Mutations in a minibinder against the acetolactate synthase small subunit

The target is the small, regulatory subunit of acetolactate synthase from Eubacteriales, or possibly one domain of it.

Target sequence: MEKYNVLSVLVDNTPGLLLRVAGLFNRRAYNIASVVAAETEDPAITRMTIVVYSTDDTLEQVQKQLMKLVDVREVKVLNPHNAVCREHLLIKMENSEESRTAIVNIACLFDAKIIDSSEKSITFELTGEHDKLNSFINMLRPYGIKQLTKSGISAQERG

Starting binder, 82 residues: GVELSIRREGDEAVIDVRDGDRTLRTELPVSDDLADDAEDFLAENRDIVDPLYRRARRAIAEAAMLIVEAGVKEVSVSLRRR

The site centers on a target helix bearing L18, A22, F25 and N26 and an exposed strand running from A33 to E39. The binder lays its second helix against the former and pairs its fourth strand with the latter. All structures and verdicts here come from computation, and no affinity is measured. Each round mutates the parent, meaning the best design so far. Mutations always refer to the binder.

Round 1. V72L lengthens a loop valine that rests against target I32 and S34. Predicted binding is much weaker, and the variant has no reliable placement on the target. This spot, between the binder's helix and pairing strand, may be too tight for leucine.

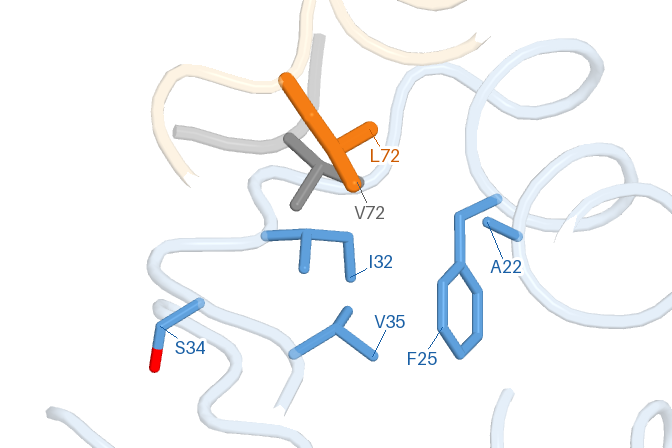
V72L is shown near target A22, F25, I32, S34 and V35, with the old side chain gray, the new one orange and target residues blue. Here and below, any dashes link polar atoms that lie close in one sampled model; the text counts only contacts that most of the models share.

Round 2. A70V enlarges a helix residue lying against target A22 and F25. K73F replaces a loop lysine that hydrogen-bonds to target N31, pairs backbones with I32 and touches A33. The pair is predicted to be tolerated, without gain, so the parent stays. V70 keeps the A22 contact, while F73 pairs with the A33 backbone instead. The bond to N31 appears dispensable.

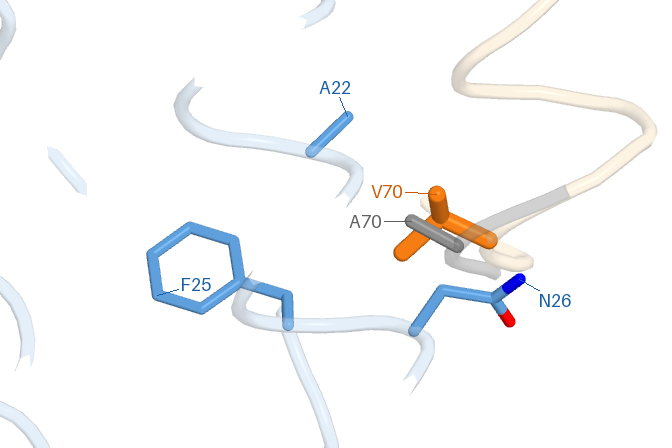
A70V is shown with target A22, F25 and N26.

Round 3. A70S adds a hydroxyl beside target A22 and F25, and R80S shortens a loop arginine that forms a salt bridge with target E39 and bonds to the T40 backbone. Together they are predicted to be damaging. S70 hydrogen-bonds to the A22 backbone and S80 to E39, but binder L66 loses target V21. The new bonds may not repay the lost packing and charge pairing.

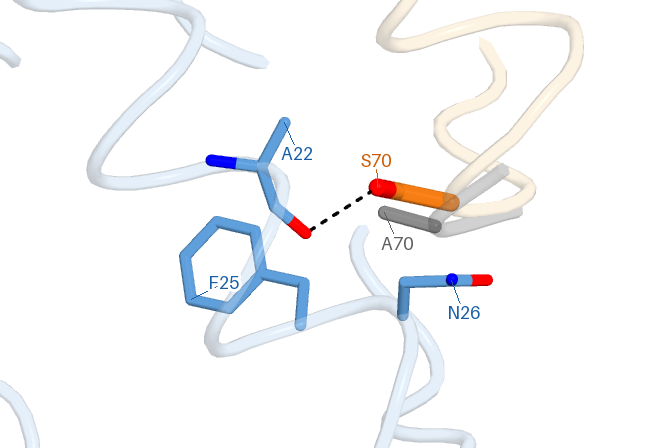
A70S is shown beside target A22, F25 and N26.

Round 4. E69Q neutralizes a helix glutamate that only grazes target N26, and A70G removes the methyl group facing target A22 and F25. Predicted binding is stronger, and both mutations enter the parent. Q69 lies against N26, G70 makes little contact, and binder V72 now reaches target F25. Glycine may let the helix end settle closer, although the two effects are not separated.

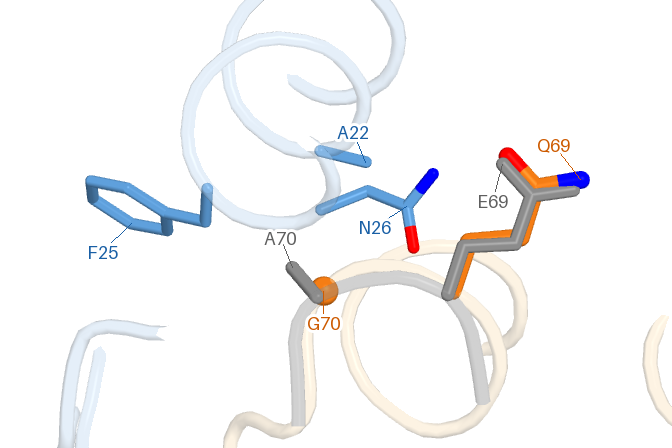
A70G and E69Q are shown with target A22, F25 and N26.

Round 5. A63P alters a helix residue at the fringe of target L18, and V77A trims a fourth-strand residue in marginal contact with target L18 and A37. By the model, this variant is far less likely to bind, and its position is uncertain. Proline may distort the helix, or the smaller alanine may leave a cavity in the binder's core.

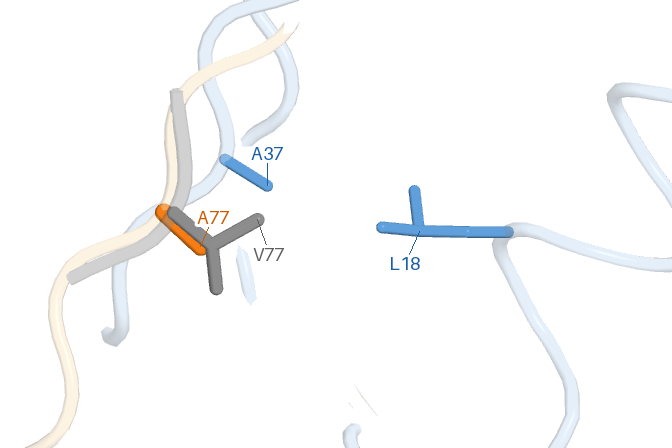
V77A is overlaid on the parent's pose, with target L18 and A37.

Round 6. R7L replaces a first-strand arginine that hydrogen-bonds to the target L148 backbone. E62M replaces a helix glutamate that bonds to the backbones of target G16 and L18 and also touches L19. The combination is predicted to be very harmful. L7 makes no lasting contact, and M62 lies against P15 and L18 without hydrogen bonds. A carboxylate suits the free backbone NH groups at the start of a helix, so losing this cap plausibly contributes.

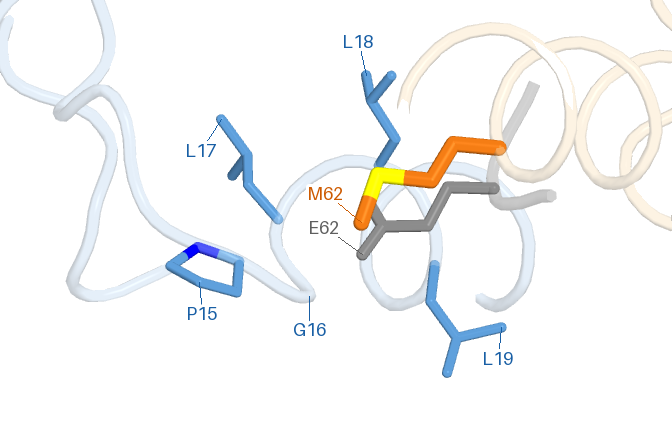
E62M is shown with target P15, G16, L17, L18 and L19.

Round 7. D32E lengthens a loop residue that has no persistent target contact. The change is predicted to be harmless but is not kept. E32 also stays clear of the target, consistent with a neutral result, although binder L66 picks up target F25.

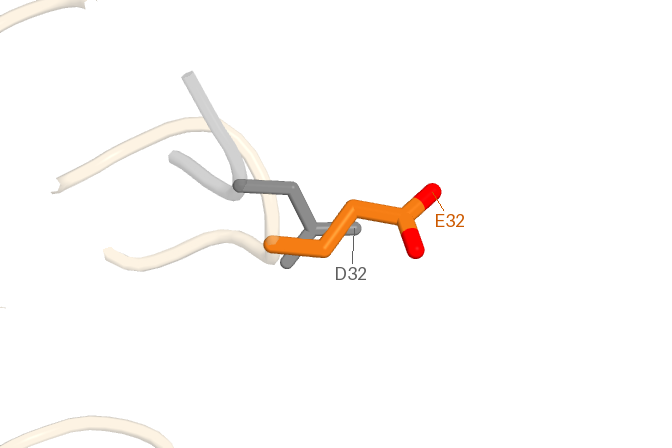
D32E is shown with no target residue near enough to draw.

Round 8. R58A removes a helix side chain resting on target P15, and Q69E restores the charge beside target N26. Predicted binding is essentially unchanged, and the parent stands. A58 loses contact, and E69 only brushes A22 and N26. Neither original contact seems essential, which points tentatively to glycine as the source of the gain in round 4.

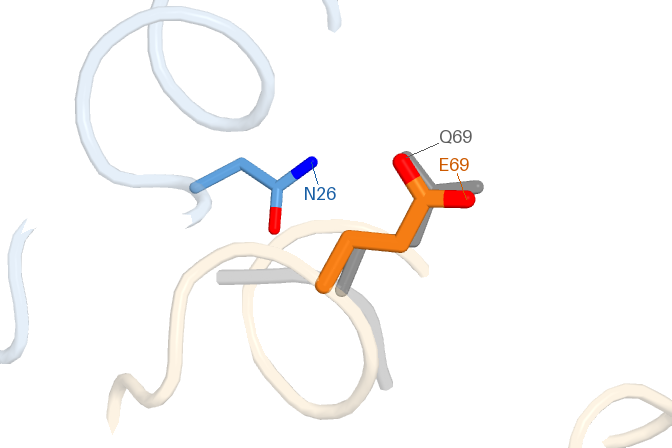
Q69E is shown beside target N26.

Round 9. E3R reverses a charge in the first strand, and Y53F removes a hydroxyl in the second helix. Neither original residue holds a contact with the target. The pair is predicted to be advantageous and is carried forward. R3 hydrogen-bonds to the target K150 backbone and touches S151, while F53 stays out of the interface. Arginine's reach offers an explanation, but an effect of F53 on the fold cannot be excluded.

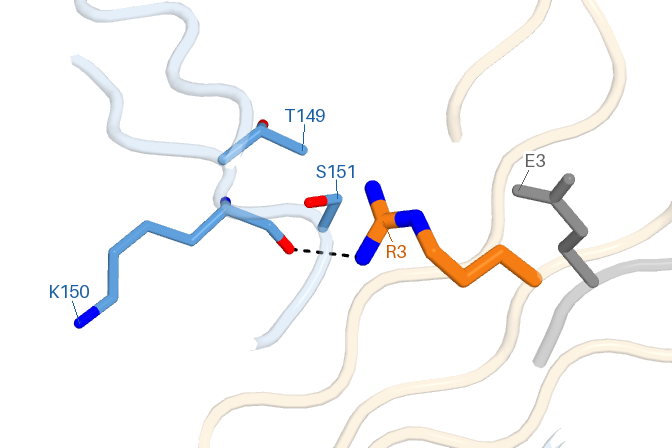
E3R is shown with target T149, K150 and S151.

Round 10. R25H changes a third-strand residue now only skimming target K146, Q147 and L148, and R58M changes the side chain on target P15. Predicted binding stays about level, so neither is adopted. H25 lies against Q147 and M58 keeps P15, suggesting that these peripheral contacts do not require arginine.

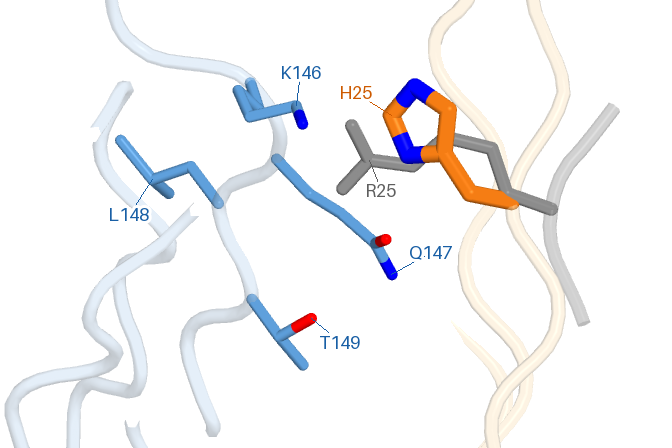
R25H is shown with target K146, Q147, L148 and T149.

Round 11. R58Y puts an aromatic ring at the contact with target P15, and G71L adds a side chain to a loop glycine just within reach of target I32. The model makes binding much less likely. Y58 retains P15 and L71 meets A22 and N26, but binder L66 trades target L18 and V21 for L19, and binder V72 loses F25. Bulk in the turn may displace the helix, though tyrosine could share responsibility.

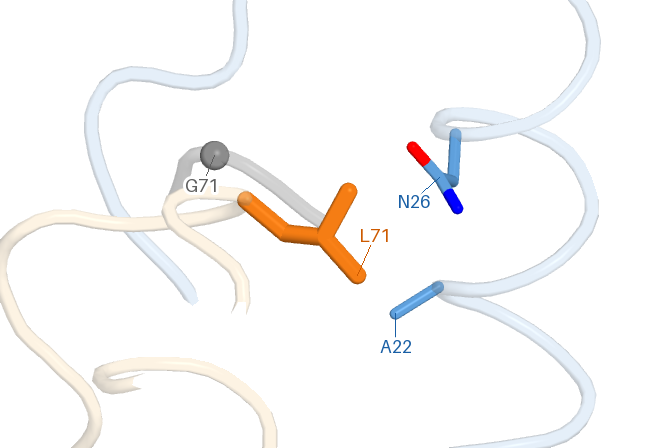
G71L is shown beside target A22 and N26.

Round 12. R18E reverses a second-strand charge at the edge of target H88 and L90, and A63R places a long, charged side chain in the helix near target L18. The pair is predicted to be severely damaging, and no dependable complex emerges. The faint original contacts do not explain this, although position 63 may lack room for arginine.

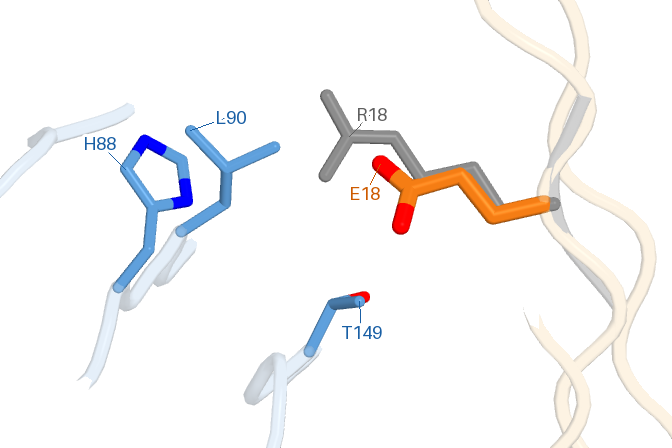
R18E is overlaid on the parent's pose, with target H88, L90 and T149.

Round 13. R58Y, at target P15, is combined with E74P, in a fourth-strand residue that pairs backbones with target A33 and V35 and touches S34. Predicted binding falls sharply, leaving no well-defined pose. Proline lacks the backbone NH needed for strand pairing and is a likely cause. However, R58Y also appears in round 11 and cannot be cleared.

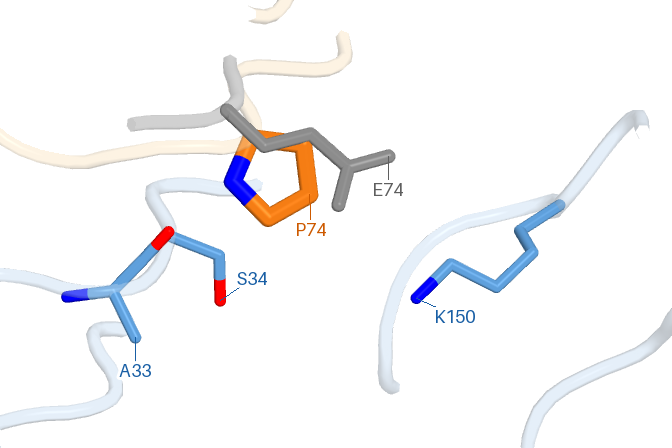
E74P is overlaid on the parent's pose, with target A33, S34 and K150.

Round 14. Q69E again changes the residue on target N26, and K73P replaces the loop lysine that engages target N31, I32 and A33. The mutations are predicted to be tolerated, and the parent is retained. E69 makes little contact, P73 keeps only A33, and binder E74 loses its backbone bond to A33. Binder R7 regains the target L148 backbone. This end of the strand pairing seems able to loosen.

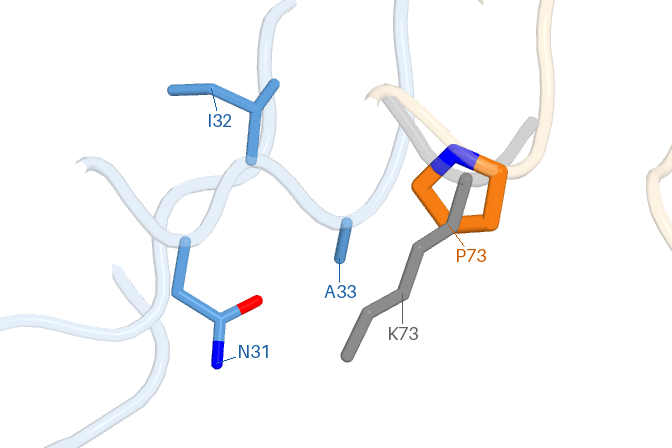
K73P is shown with target N31, I32 and A33.

Round 15. G70S adds a side chain where glycine lightly touches target A22, F25 and N26, and R82P replaces the terminal arginine that forms a salt bridge with target E39. Predicted binding is far weaker. S70 bonds to the A22 backbone and P82 loses contact, while binder L66 loses target V21 and binder V72 loses F25 and V35. As in round 3, serine at 70 accompanies the loss of a salt bridge to E39, so either could be responsible.

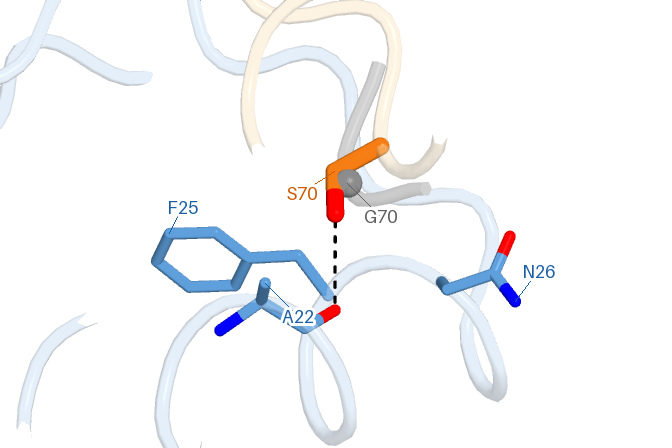
G70S is shown with target A22, F25 and N26.

Round 16. R3E reverts the arginine contacting target K150 and S151, and E62S shortens the glutamate bonded to the target G16 and L18 backbones. The pair is predicted to be harmful. E3 loses contact, and S62 touches L18 and L19 without capping the helix. Binder V75 gains target V35, but this apparently does not offset the missing hydrogen bonds.

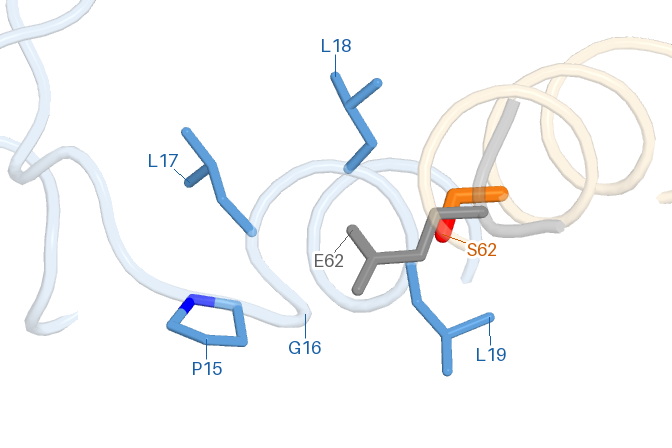
E62S is shown with target P15, G16, L17, L18 and L19.

Round 17. S76Y enlarges a fourth-strand serine that pairs backbones with target V35 and A37, touches V36 and hydrogen-bonds to the S151 backbone. The mutation is predicted to be helpful and is kept. Y76 preserves the pairing and spreads across V36, K150, S151 and G152, while binder R3 leaves S151 and binder R7 bonds to target L148. The ring probably covers surface that serine leaves open.

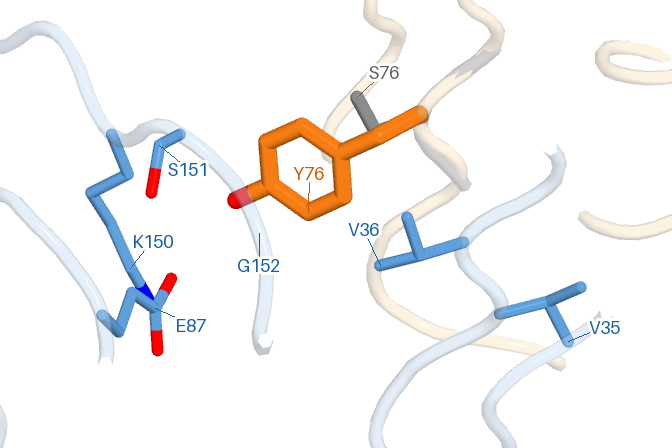
S76Y is shown with target V35, V36, E87, K150, S151 and G152.

The best design carries E3R, Y53F, E69Q, A70G and S76Y. Its interface is modeled with confidence, and its predicted binding is much stronger than that of the starting binder.

Final sequence: GVRLSIRREGDEAVIDVRDGDRTLRTELPVSDDLADDAEDFLAENRDIVDPLFRRARRAIAEAAMLIVQGGVKEVYVSLRRR

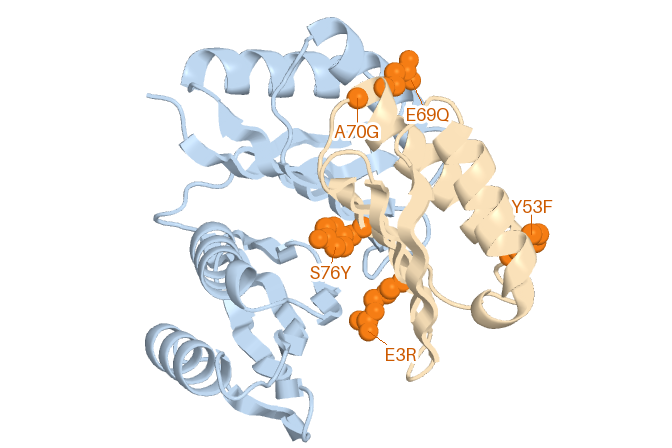
The final complex is shown with the target pale blue, the binder pale orange and the side chains that differ from the start as orange spheres.

The predictions favor a binder that pairs with target A33, V35 and A37 through the backbone of positions 74, 76 and 78, with tyrosine at 76 reaching target K150 to G152. Against the target helix, they favor a capping glutamate at 62, hydrophobic packing from M65 and L66, glycines at 70 and 71, and valine rather than leucine at 72. Arginines near target E39 appear worth keeping, as does the R3 and F53 pair. Positions 25, 32, 69 and 73 accept the changes tried, and 58 accepts alanine or methionine. The predictions argue against proline at 74, proline or arginine at 63, serine at 70 and bulk at 71, although each of these is tested only alongside another mutation.